# Fitting a minibinder to a helical face of a phage protein

The chemical problem at this site was how to cover an extended, oily surface while satisfying the polar groups scattered across it. The target, an HK97 gp10 family phage protein from Coprococcus, presented mostly helical ground rich in phenylalanine and methionine. An 84-residue minibinder lay against it using its second and third helices.

Target sequence: MKNKATEIVNEIKSRGKEALSKVMEFWGVKQKLENIRDKIRGGISETNETLARIEGFAEGMTASNDMFVNSFRMLMGKERKNYKDNMFVKIDSSVLKGPWEWQKKVYQSLEHHIDVAIDKLRPLFA

Starting binder: SEEEVRRINRRRLRRFKRRLRRIIRTVKRDGGGGSVLAQTVLFRAKYVLENIDEVDPSNDKVDKLEKMVEGLERLAAKAIKAAQ

Computed backbone of the complex, before any changes:
Amino acid sequence: MKNKATEIVNEIKSRGKEALSKVMEFWGVKQKLENIRDKIRGGISETNETLARIEGFAEGMTASNDMFVNSFRMLMGKERKNYKDNMFVKIDSSVLKGPWEWQKKVYQSLEHHIDVAIDKLRPLFA
Amino acid sequence: SEEEVRRINRRRLRRFKRRLRRIIRTVKRDGGGGSVLAQTVLFRAKYVLENIDEVDPSNDKVDKLEKMVEGLERLAAKAIKAAQ
Repeated sequence: MKNKATEIVNEIKSRGKEALSKVMEFWGVKQKLENIRDKIRGGISETNETLARIEGFAEGMTASNDMFVNSFRMLMGKERKNYKDNMFVKIDSSVLKGPWEWQKKVYQSLEHHIDVAIDKLRPLFA
Repeated sequence: SEEEVRRINRRRLRRFKRRLRRIIRTVKRDGGGGSVLAQTVLFRAKYVLENIDEVDPSNDKVDKLEKMVEGLERLAAKAIKAAQ
């Protein structure tokens, strides 16, 4: 009787150790995936900052063009024009942004696949 | 005389037209395919060229326009250099 009870308790302890070892292994994989995802999110943030700088530079040059136009209009004896309605050609930044927009799409795709992989590991910890 | 000044300055304006056309041609050819600098120079040069006949050929106006054209030439050189 006592030997059977001890055997049952030891079996339960052994299965518990196996389950814990498997959980620790998957937790380690989940942590690595989360670290990689954090690096990718950092890359997306840096890409967004670069896109914003390109766009801001183009907007600044557009405003500078409006000032140039008004300086020339003064030479012609004409009134200054209002820049708000964009009577002048805007500087197009889309050519410069293209490679960075592609890089962002790649990072977002990778982030999604990693999110899916992490989500598949989540039930192991319930 | 005032008539002689205007005649000299109209000749200067014709030379500015040639310089502006050269800026447009060279930046289109060598300026980096729509870079921000190239777009800036092309817009400004085209705008001046399209409206230059409205500039009064007085010394004051033509001298100021010459400075603007010289500035555009420097900016064009920068756009071309940046594309290399």

Every structure, and every gain, loss or tie described here, was a computational estimate rather than a measurement. Each design was built on the current lead, initially the starting binder, and compared with it.

## Design 1: valine 36 to isoleucine, threonine 40 to valine

This pair was flagged as probably binding tighter than the start. The binder's Ile36 kept valine's contacts with target Phe57, Met61 and Ile91 and also reached Ala58 and Leu96. Binder Val40, lacking threonine's hydroxyl, added target Ile91 to its contact with Met61. Fuller coverage of this oily patch plausibly helped, and both changes were carried forward.

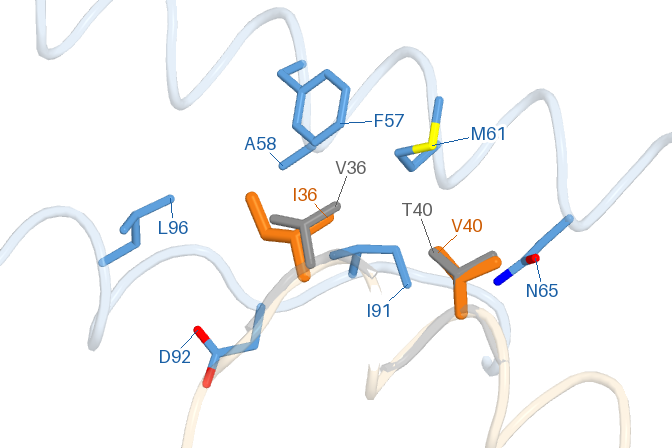
Valine 36 to isoleucine and threonine 40 to valine near target Phe57, Met61, Ile91 and Leu96, with old side chains gray, new ones orange and target residues blue. Dashes in these pictures mark polar contacts in a single prediction; the description keeps to bonds found in a majority of the models.

## Design 2: valine 40 to glutamine, asparagine 51 to tyrosine, glutamate 54 to serine

Introducing these changes decreased the predicted affinity. Binder Gln40 only grazed target Met61 and Ile91, where valine had packed, and Ser54 gave up the salt bridge to target Lys78. Binder Tyr51 kept asparagine's partners, target Phe72 and Met76. Either loss could have explained the result.

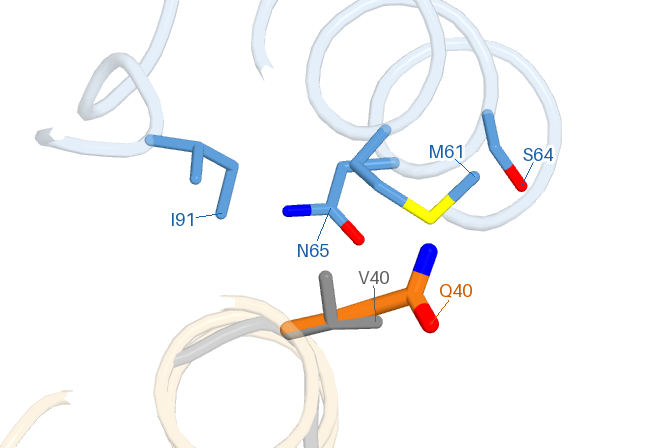
Valine 40 to glutamine among target Met61, Ser64, Asn65 and Ile91.

## Design 3: arginine 44 to tyrosine, lysine 61 to arginine, lysine 64 to proline

Judged against the current lead, this design's modelled hold was far looser. No reliable bound arrangement emerged. Binder Arg44 had hydrogen-bonded to target Ser64 and Asn65, and both lysines had rested on target Leu75. Proline, which cannot donate a backbone hydrogen bond, may have disrupted the third helix, though its effect was not isolated.

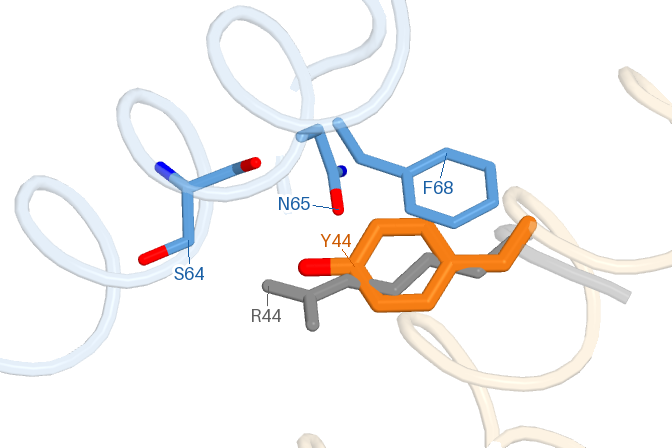
Arginine 44 to tyrosine beside target Ser64, Asn65 and Phe68.

## Design 4: glutamine 39 to isoleucine, glutamate 54 to proline, leucine 65 to phenylalanine

With these changes, affinity was expected to fall sharply. Binder Ile39 lost glutamine's packing on target Ile91 and Asp92 and its hydrogen bond to the Asp92 backbone. Binder Pro54 could not pair with target Lys78. Although binder Phe65 newly reached target Met76, contacts from binder Asn51, Val55 and Lys61 fell away, suggesting that this end had shifted.

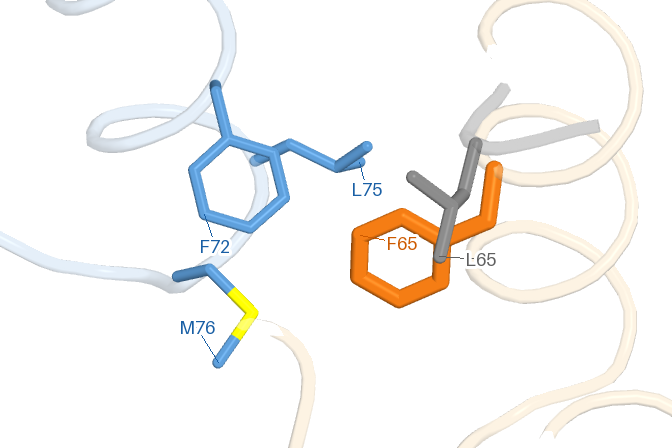
Leucine 65 to phenylalanine near target Phe72, Leu75 and Met76.

## Design 5: arginine 44 to lysine, valine 48 to alanine

Here the computed bond with the target was about as strong as in the current lead. Binder Lys44 kept the hydrogen bond to target Ser64 but merely packed against Asn65. Binder Ala48 still met target Phe68 and Phe72, so a methyl group apparently sufficed there. The lead stayed as it was.

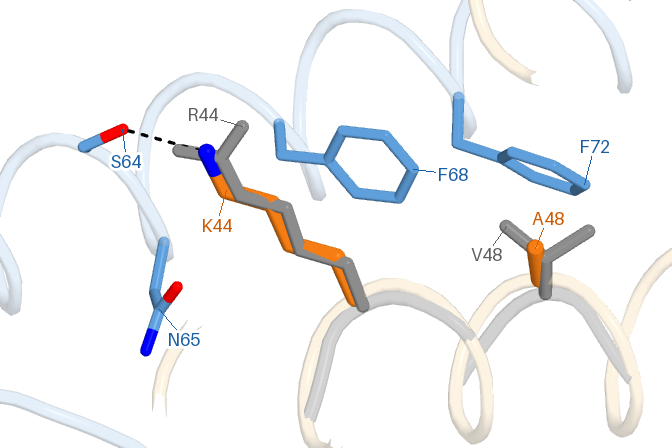
Arginine 44 to lysine and valine 48 to alanine beside target Ser64, Asn65, Phe68 and Phe72.

## Design 6: glutamine 39 to phenylalanine, lysine 61 to histidine, methionine 68 to phenylalanine

The predicted verdict was a badly impaired binder. Its Phe39 touched target Ile91 but had no donor for the Asp92 backbone. Binder His61 gained a hydrogen bond to the backbone of target Leu75, while binder Phe68 kept methionine's partners, target Phe68, Ser71 and Phe72. The missing Asp92 bond was one suspect, and a rigid ring replacing flexible methionine was another.

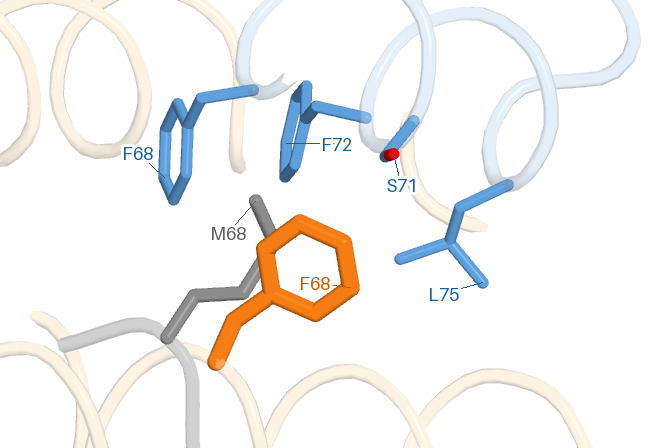
Methionine 68 to phenylalanine against target Phe68, Ser71 and Phe72.

## Design 7: valine 40 to serine, valine 55 to isoleucine

This design was flagged as probably tighter than the current lead. Binder Ser40 let go of target Ile91 but kept Met61 and hydrogen-bonded to Asn65. In the loop after the binder's second helix, Ile55 reached beyond target Phe72 to Leu75 and Met76. The new polar bond, the wider packing or both may have helped, and this became the lead.

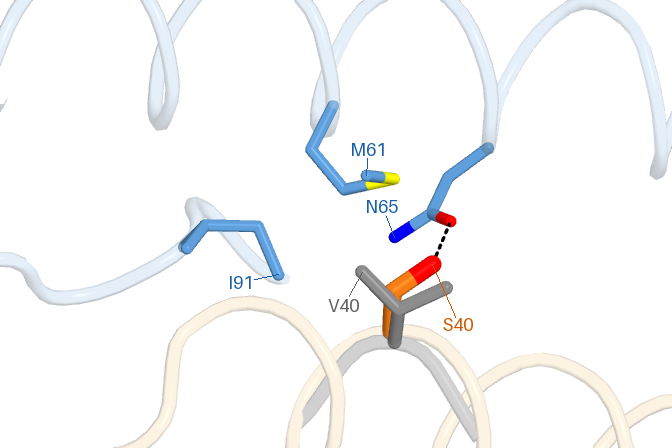
Valine 40 to serine near target Met61, Asn65 and Ile91.

## Design 8: glycine 33 to proline, arginine 44 to lysine, valine 48 to alanine

Introducing this set increased the predicted affinity. Binder Lys44 and Ala48 sat much as in design 5, where they had made no clear difference, and Pro33, like glycine, only brushed target Val95. The contacts did not explain the gain. Proline may have stiffened its loop, or lysine may have suited the neighbouring Ser40. All three changes were kept.

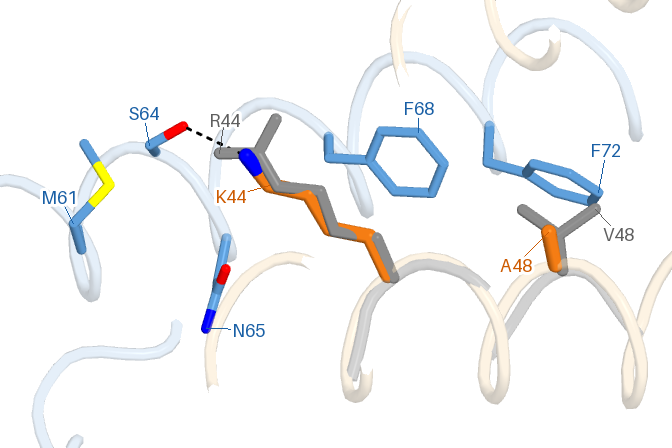
Arginine 44 to lysine and valine 48 to alanine near target Met61, Ser64, Asn65, Phe68 and Phe72.

## Design 9: leucine 13 to lysine, valine 41 to alanine, asparagine 51 to phenylalanine

Against the current lead, the modelled hold was neither clearly firmer nor looser. Binder positions 13 and 41 stayed off the interface, and Phe51 lay on target Phe72 and Met76, as asparagine had. Binder Leu37 picked up target Phe57 while binder Leu65 lost target Leu75, perhaps an even trade. Nothing was carried forward.

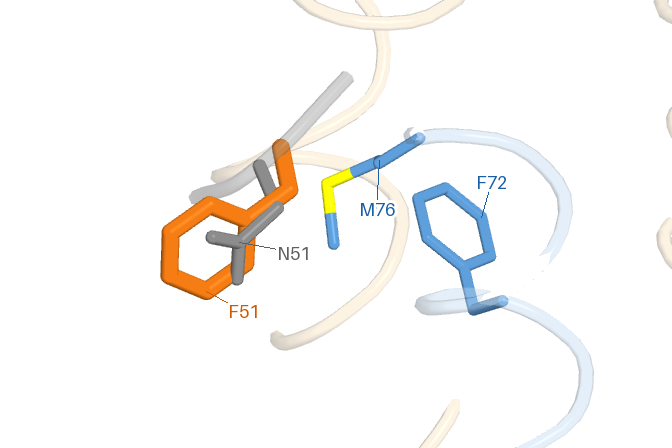
Asparagine 51 to phenylalanine beside target Phe72 and Met76.

## Design 10: tyrosine 47 to valine, leucine 65 to arginine

With this pair, affinity was expected to drop steeply. The binder could not be placed with confidence. Its Tyr47 had packed on target Val69 and Phe72, and its Leu65 on target Phe72 and Leu75. Removing a broad ring and putting a charge against this oily patch were both plausible causes.

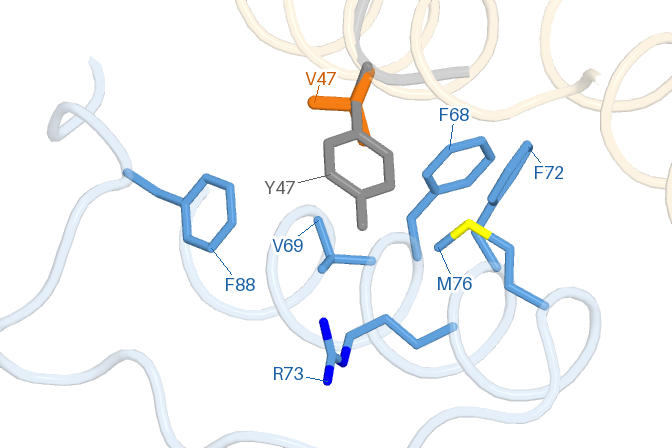
Tyrosine 47 to valine, laid onto the earlier design's pose, near target Phe68, Val69, Phe72 and Phe88.

## Design 11: serine 58 to threonine, lysine 67 to glutamine

The computed bond was about as strong as the current lead's. Neither binder position, one in a loop and one in the third helix, touched the target steadily before or after, which fitted the tie. The lead was retained.

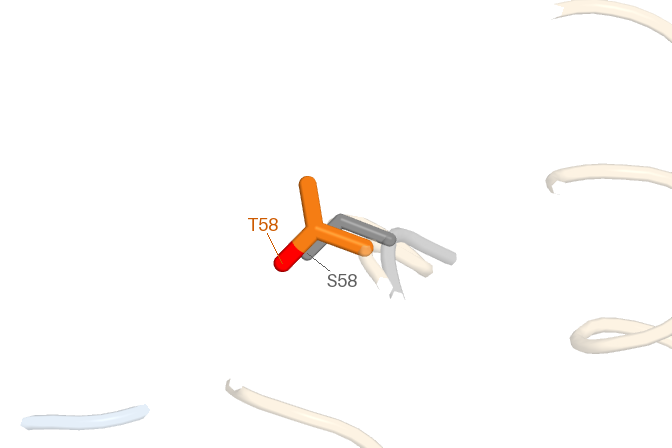
Serine 58 to threonine, with no target residue close enough to draw.

## Design 12: serine 1 to glycine, asparagine 51 to phenylalanine, leucine 72 to valine

The predicted verdict was an improved binder. Its Phe51 again met target Phe72 and Met76, its Val72 kept leucine's contact with target Phe68, and Gly1 stayed clear. Binder Leu37 gained target Phe57, while Lys44 slipped off target Asn65. A ring plausibly suited these oily neighbours, but Phe51 had also appeared in the tied design 9, so credit remained uncertain. This became the lead.

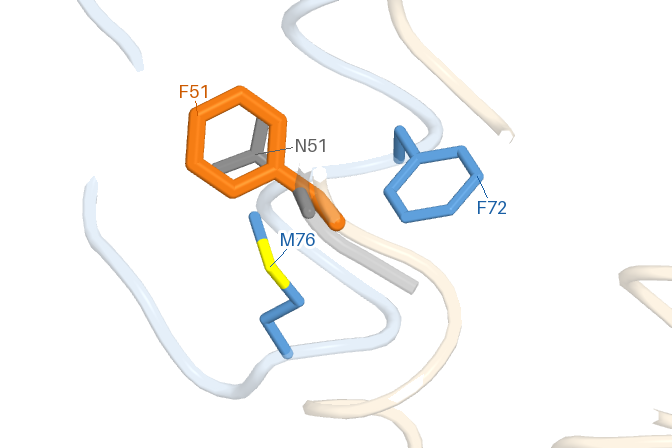
Asparagine 51 to phenylalanine next to target Phe72 and Met76.

## Design 13: phenylalanine 43 to histidine, alanine 48 to isoleucine, isoleucine 52 to methionine

This set was flagged as probably looser than the current lead. Binder His43 hydrogen-bonded to target Asn65 but lost Val69 and Phe88. Binder Ile48 kept alanine's partners, and Met52 stayed marginal. Elsewhere, binder Tyr47 and Lys61 gained hydrogen bonds while Lys44 lost its bond to target Ser64. The new polar contacts apparently could not repay the losses.

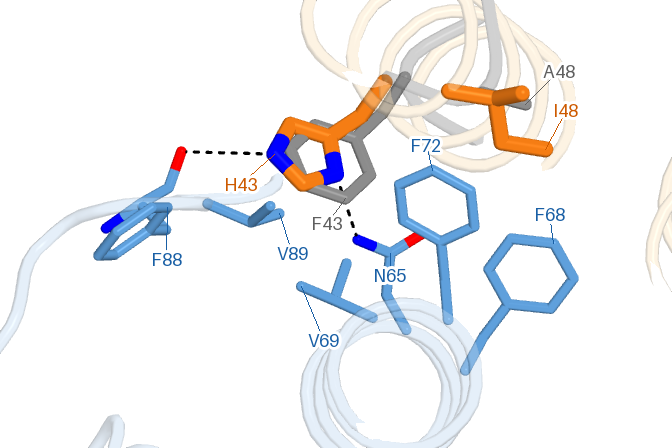
Phenylalanine 43 to histidine and alanine 48 to isoleucine near target Asn65, Phe68, Val69, Phe72 and Phe88.

## Design 14: serine 40 to valine, lysine 44 to arginine

Reintroducing these earlier residues decreased the predicted affinity. Binder Val40 regained target Ile91, and Arg44 took over serine's hydrogen bonding to target Asn65. However, binder Phe43, Tyr47 and Ala48 lost target Val89, Phe88 and Phe68, respectively. Serine and lysine together seemed to let the second helix seat more fully.

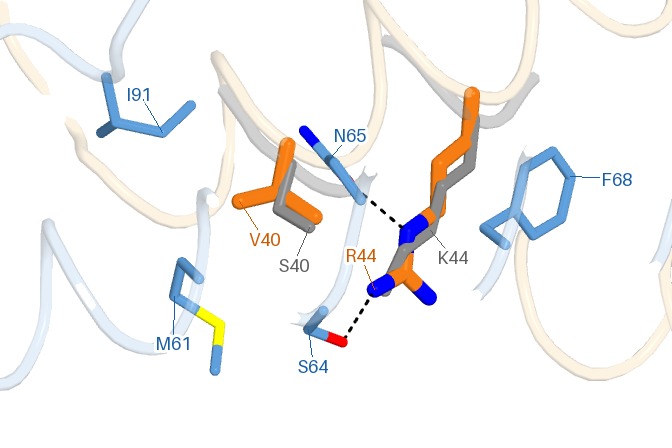
Serine 40 to valine and lysine 44 to arginine near target Met61, Ser64, Asn65, Phe68 and Ile91.

## Design 15: glutamine 39 to alanine, serine 40 to arginine

Compared with the current lead, the modelled hold was far looser. No trustworthy complex was obtained. Binder Ala39 lacked the amide that had bonded to the backbone of target Asp92, and Arg40 may have been too bulky for serine's place between target Met61 and Asn65.

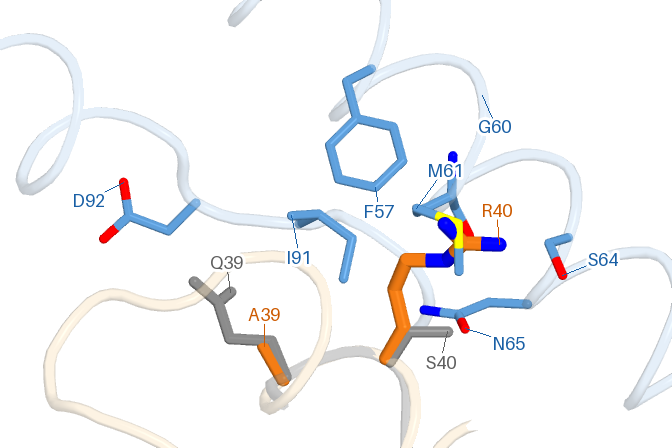
Glutamine 39 to alanine and serine 40 to arginine, laid onto the earlier design's pose, near target Met61, Asn65, Ile91 and Asp92.

## Design 16: phenylalanine 43 to histidine, lysine 61 to tyrosine

With these changes, affinity was expected to decrease. Binder His43 again traded target Val69 and Phe88 for a hydrogen bond to Asn65. Binder Tyr61 stayed on target Leu75, while Leu37 and Leu65 lost target Phe57 and Leu75, respectively. Echoing design 13, this suggested that position 43 preferred a nonpolar ring.

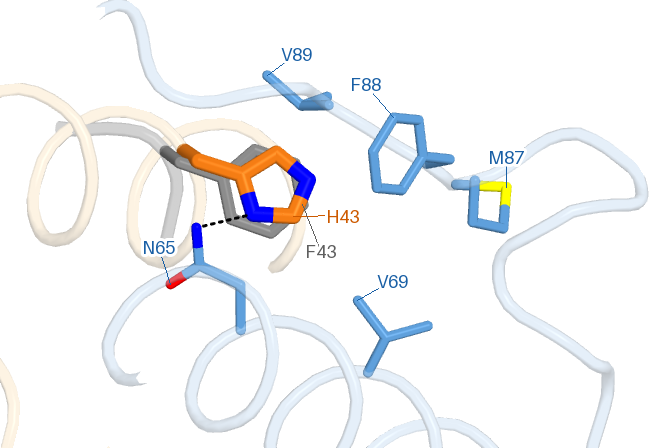
Phenylalanine 43 to histidine among target Asn65, Val69, Phe88 and Val89.

## Design 17: glutamine 39 to asparagine, glutamate 54 to proline

The computed bond was much weaker than in the current lead. Binder Asn39, one carbon shorter than glutamine, missed target Asp92 and only skimmed Ile91. Binder Pro54 lost target Met76 and Lys78, and neighbouring Phe51 and Ile55 shed packing too. Both ends of the second helix appeared to have loosened.

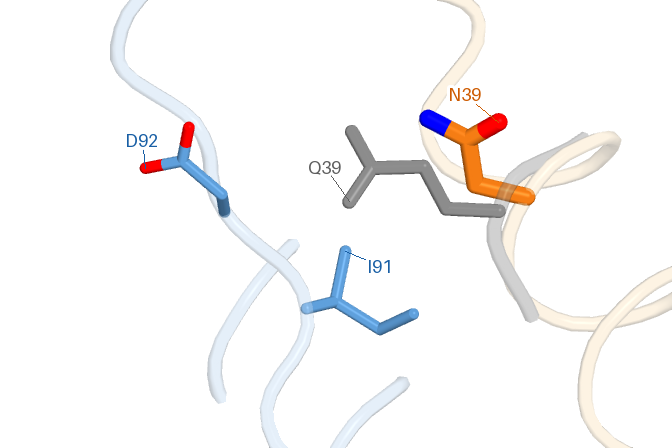
Glutamine 39 to asparagine near target Ile91 and Asp92.

## Design 18: glutamine 39 to arginine, leucine 65 to tyrosine

The predicted verdict was an impaired binder. Its Arg39 preserved the hydrogen bond to the backbone of target Asp92 but lost Ile91. Binder Tyr65 kept leucine's partners, target Phe72 and Leu75. The lost packing, or a larger and more polar residue at 65, may have been responsible.

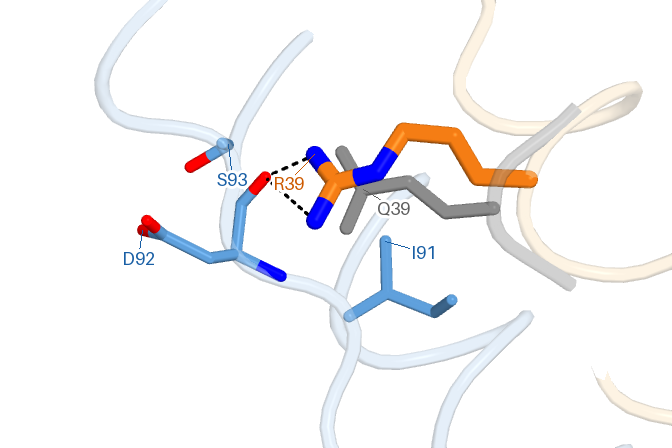
Glutamine 39 to arginine beside target Ile91, Asp92 and Ser93.

## What this target wants from a binder

Design 12 was the best overall, with a confidently modelled interface and far stronger predicted binding than the start. It combined the binder changes to Gly1, Pro33, Ile36, Ser40, Lys44, Ala48, Phe51, Ile55 and Val72.

Final binder: GEEEVRRINRRRLRRFKRRLRRIIRTVKRDGGPGSILAQSVLFKAKYALEFIDEIDPSNDKVDKLEKMVEGVERLAAKAIKAAQ

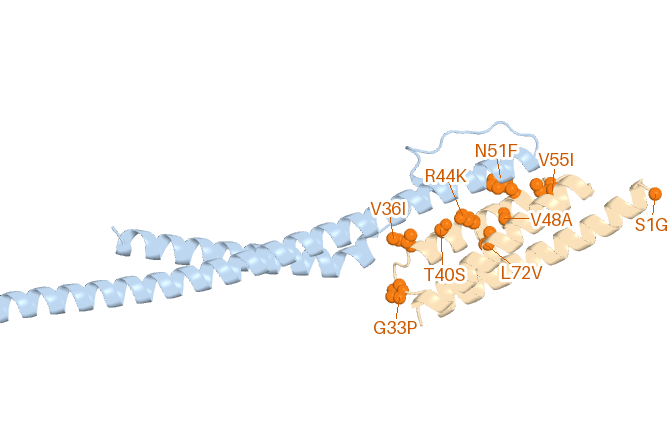
The final complex, with the target pale blue, the binder pale orange and side chains that differ from the start as orange spheres.

The predictions favored a continuous nonpolar stripe along the binder's second helix and the following loop. Binder Ile36 covered the target patch around Phe57, Met61 and Ile91, and the rings of binder Phe43 and Tyr47 met target Val69 and Phe88. Binder Phe51 and Ile55 covered target Phe72 and Met76, while alanine sufficed at 48. From the third helix, aliphatic Leu65, Met68 and Val72 completed the packing around target Phe68, Phe72 and Leu75.

They also favored polar side chains of the right reach: binder Gln39 for the backbone of target Asp92, small Ser40 for target Asn65, Lys44 for target Ser64, and Glu54 for target Lys78.

Designs fared worse when they replaced binder Gln39, Glu54, Lys61 or Leu65, put histidine at 43, valine at 47 or a long side chain at 40, or placed proline within a helix. These changes always came with others, so each warning remained an inference. Across the series, the predictions favored hydrogen bonds that left the surrounding oily packing intact.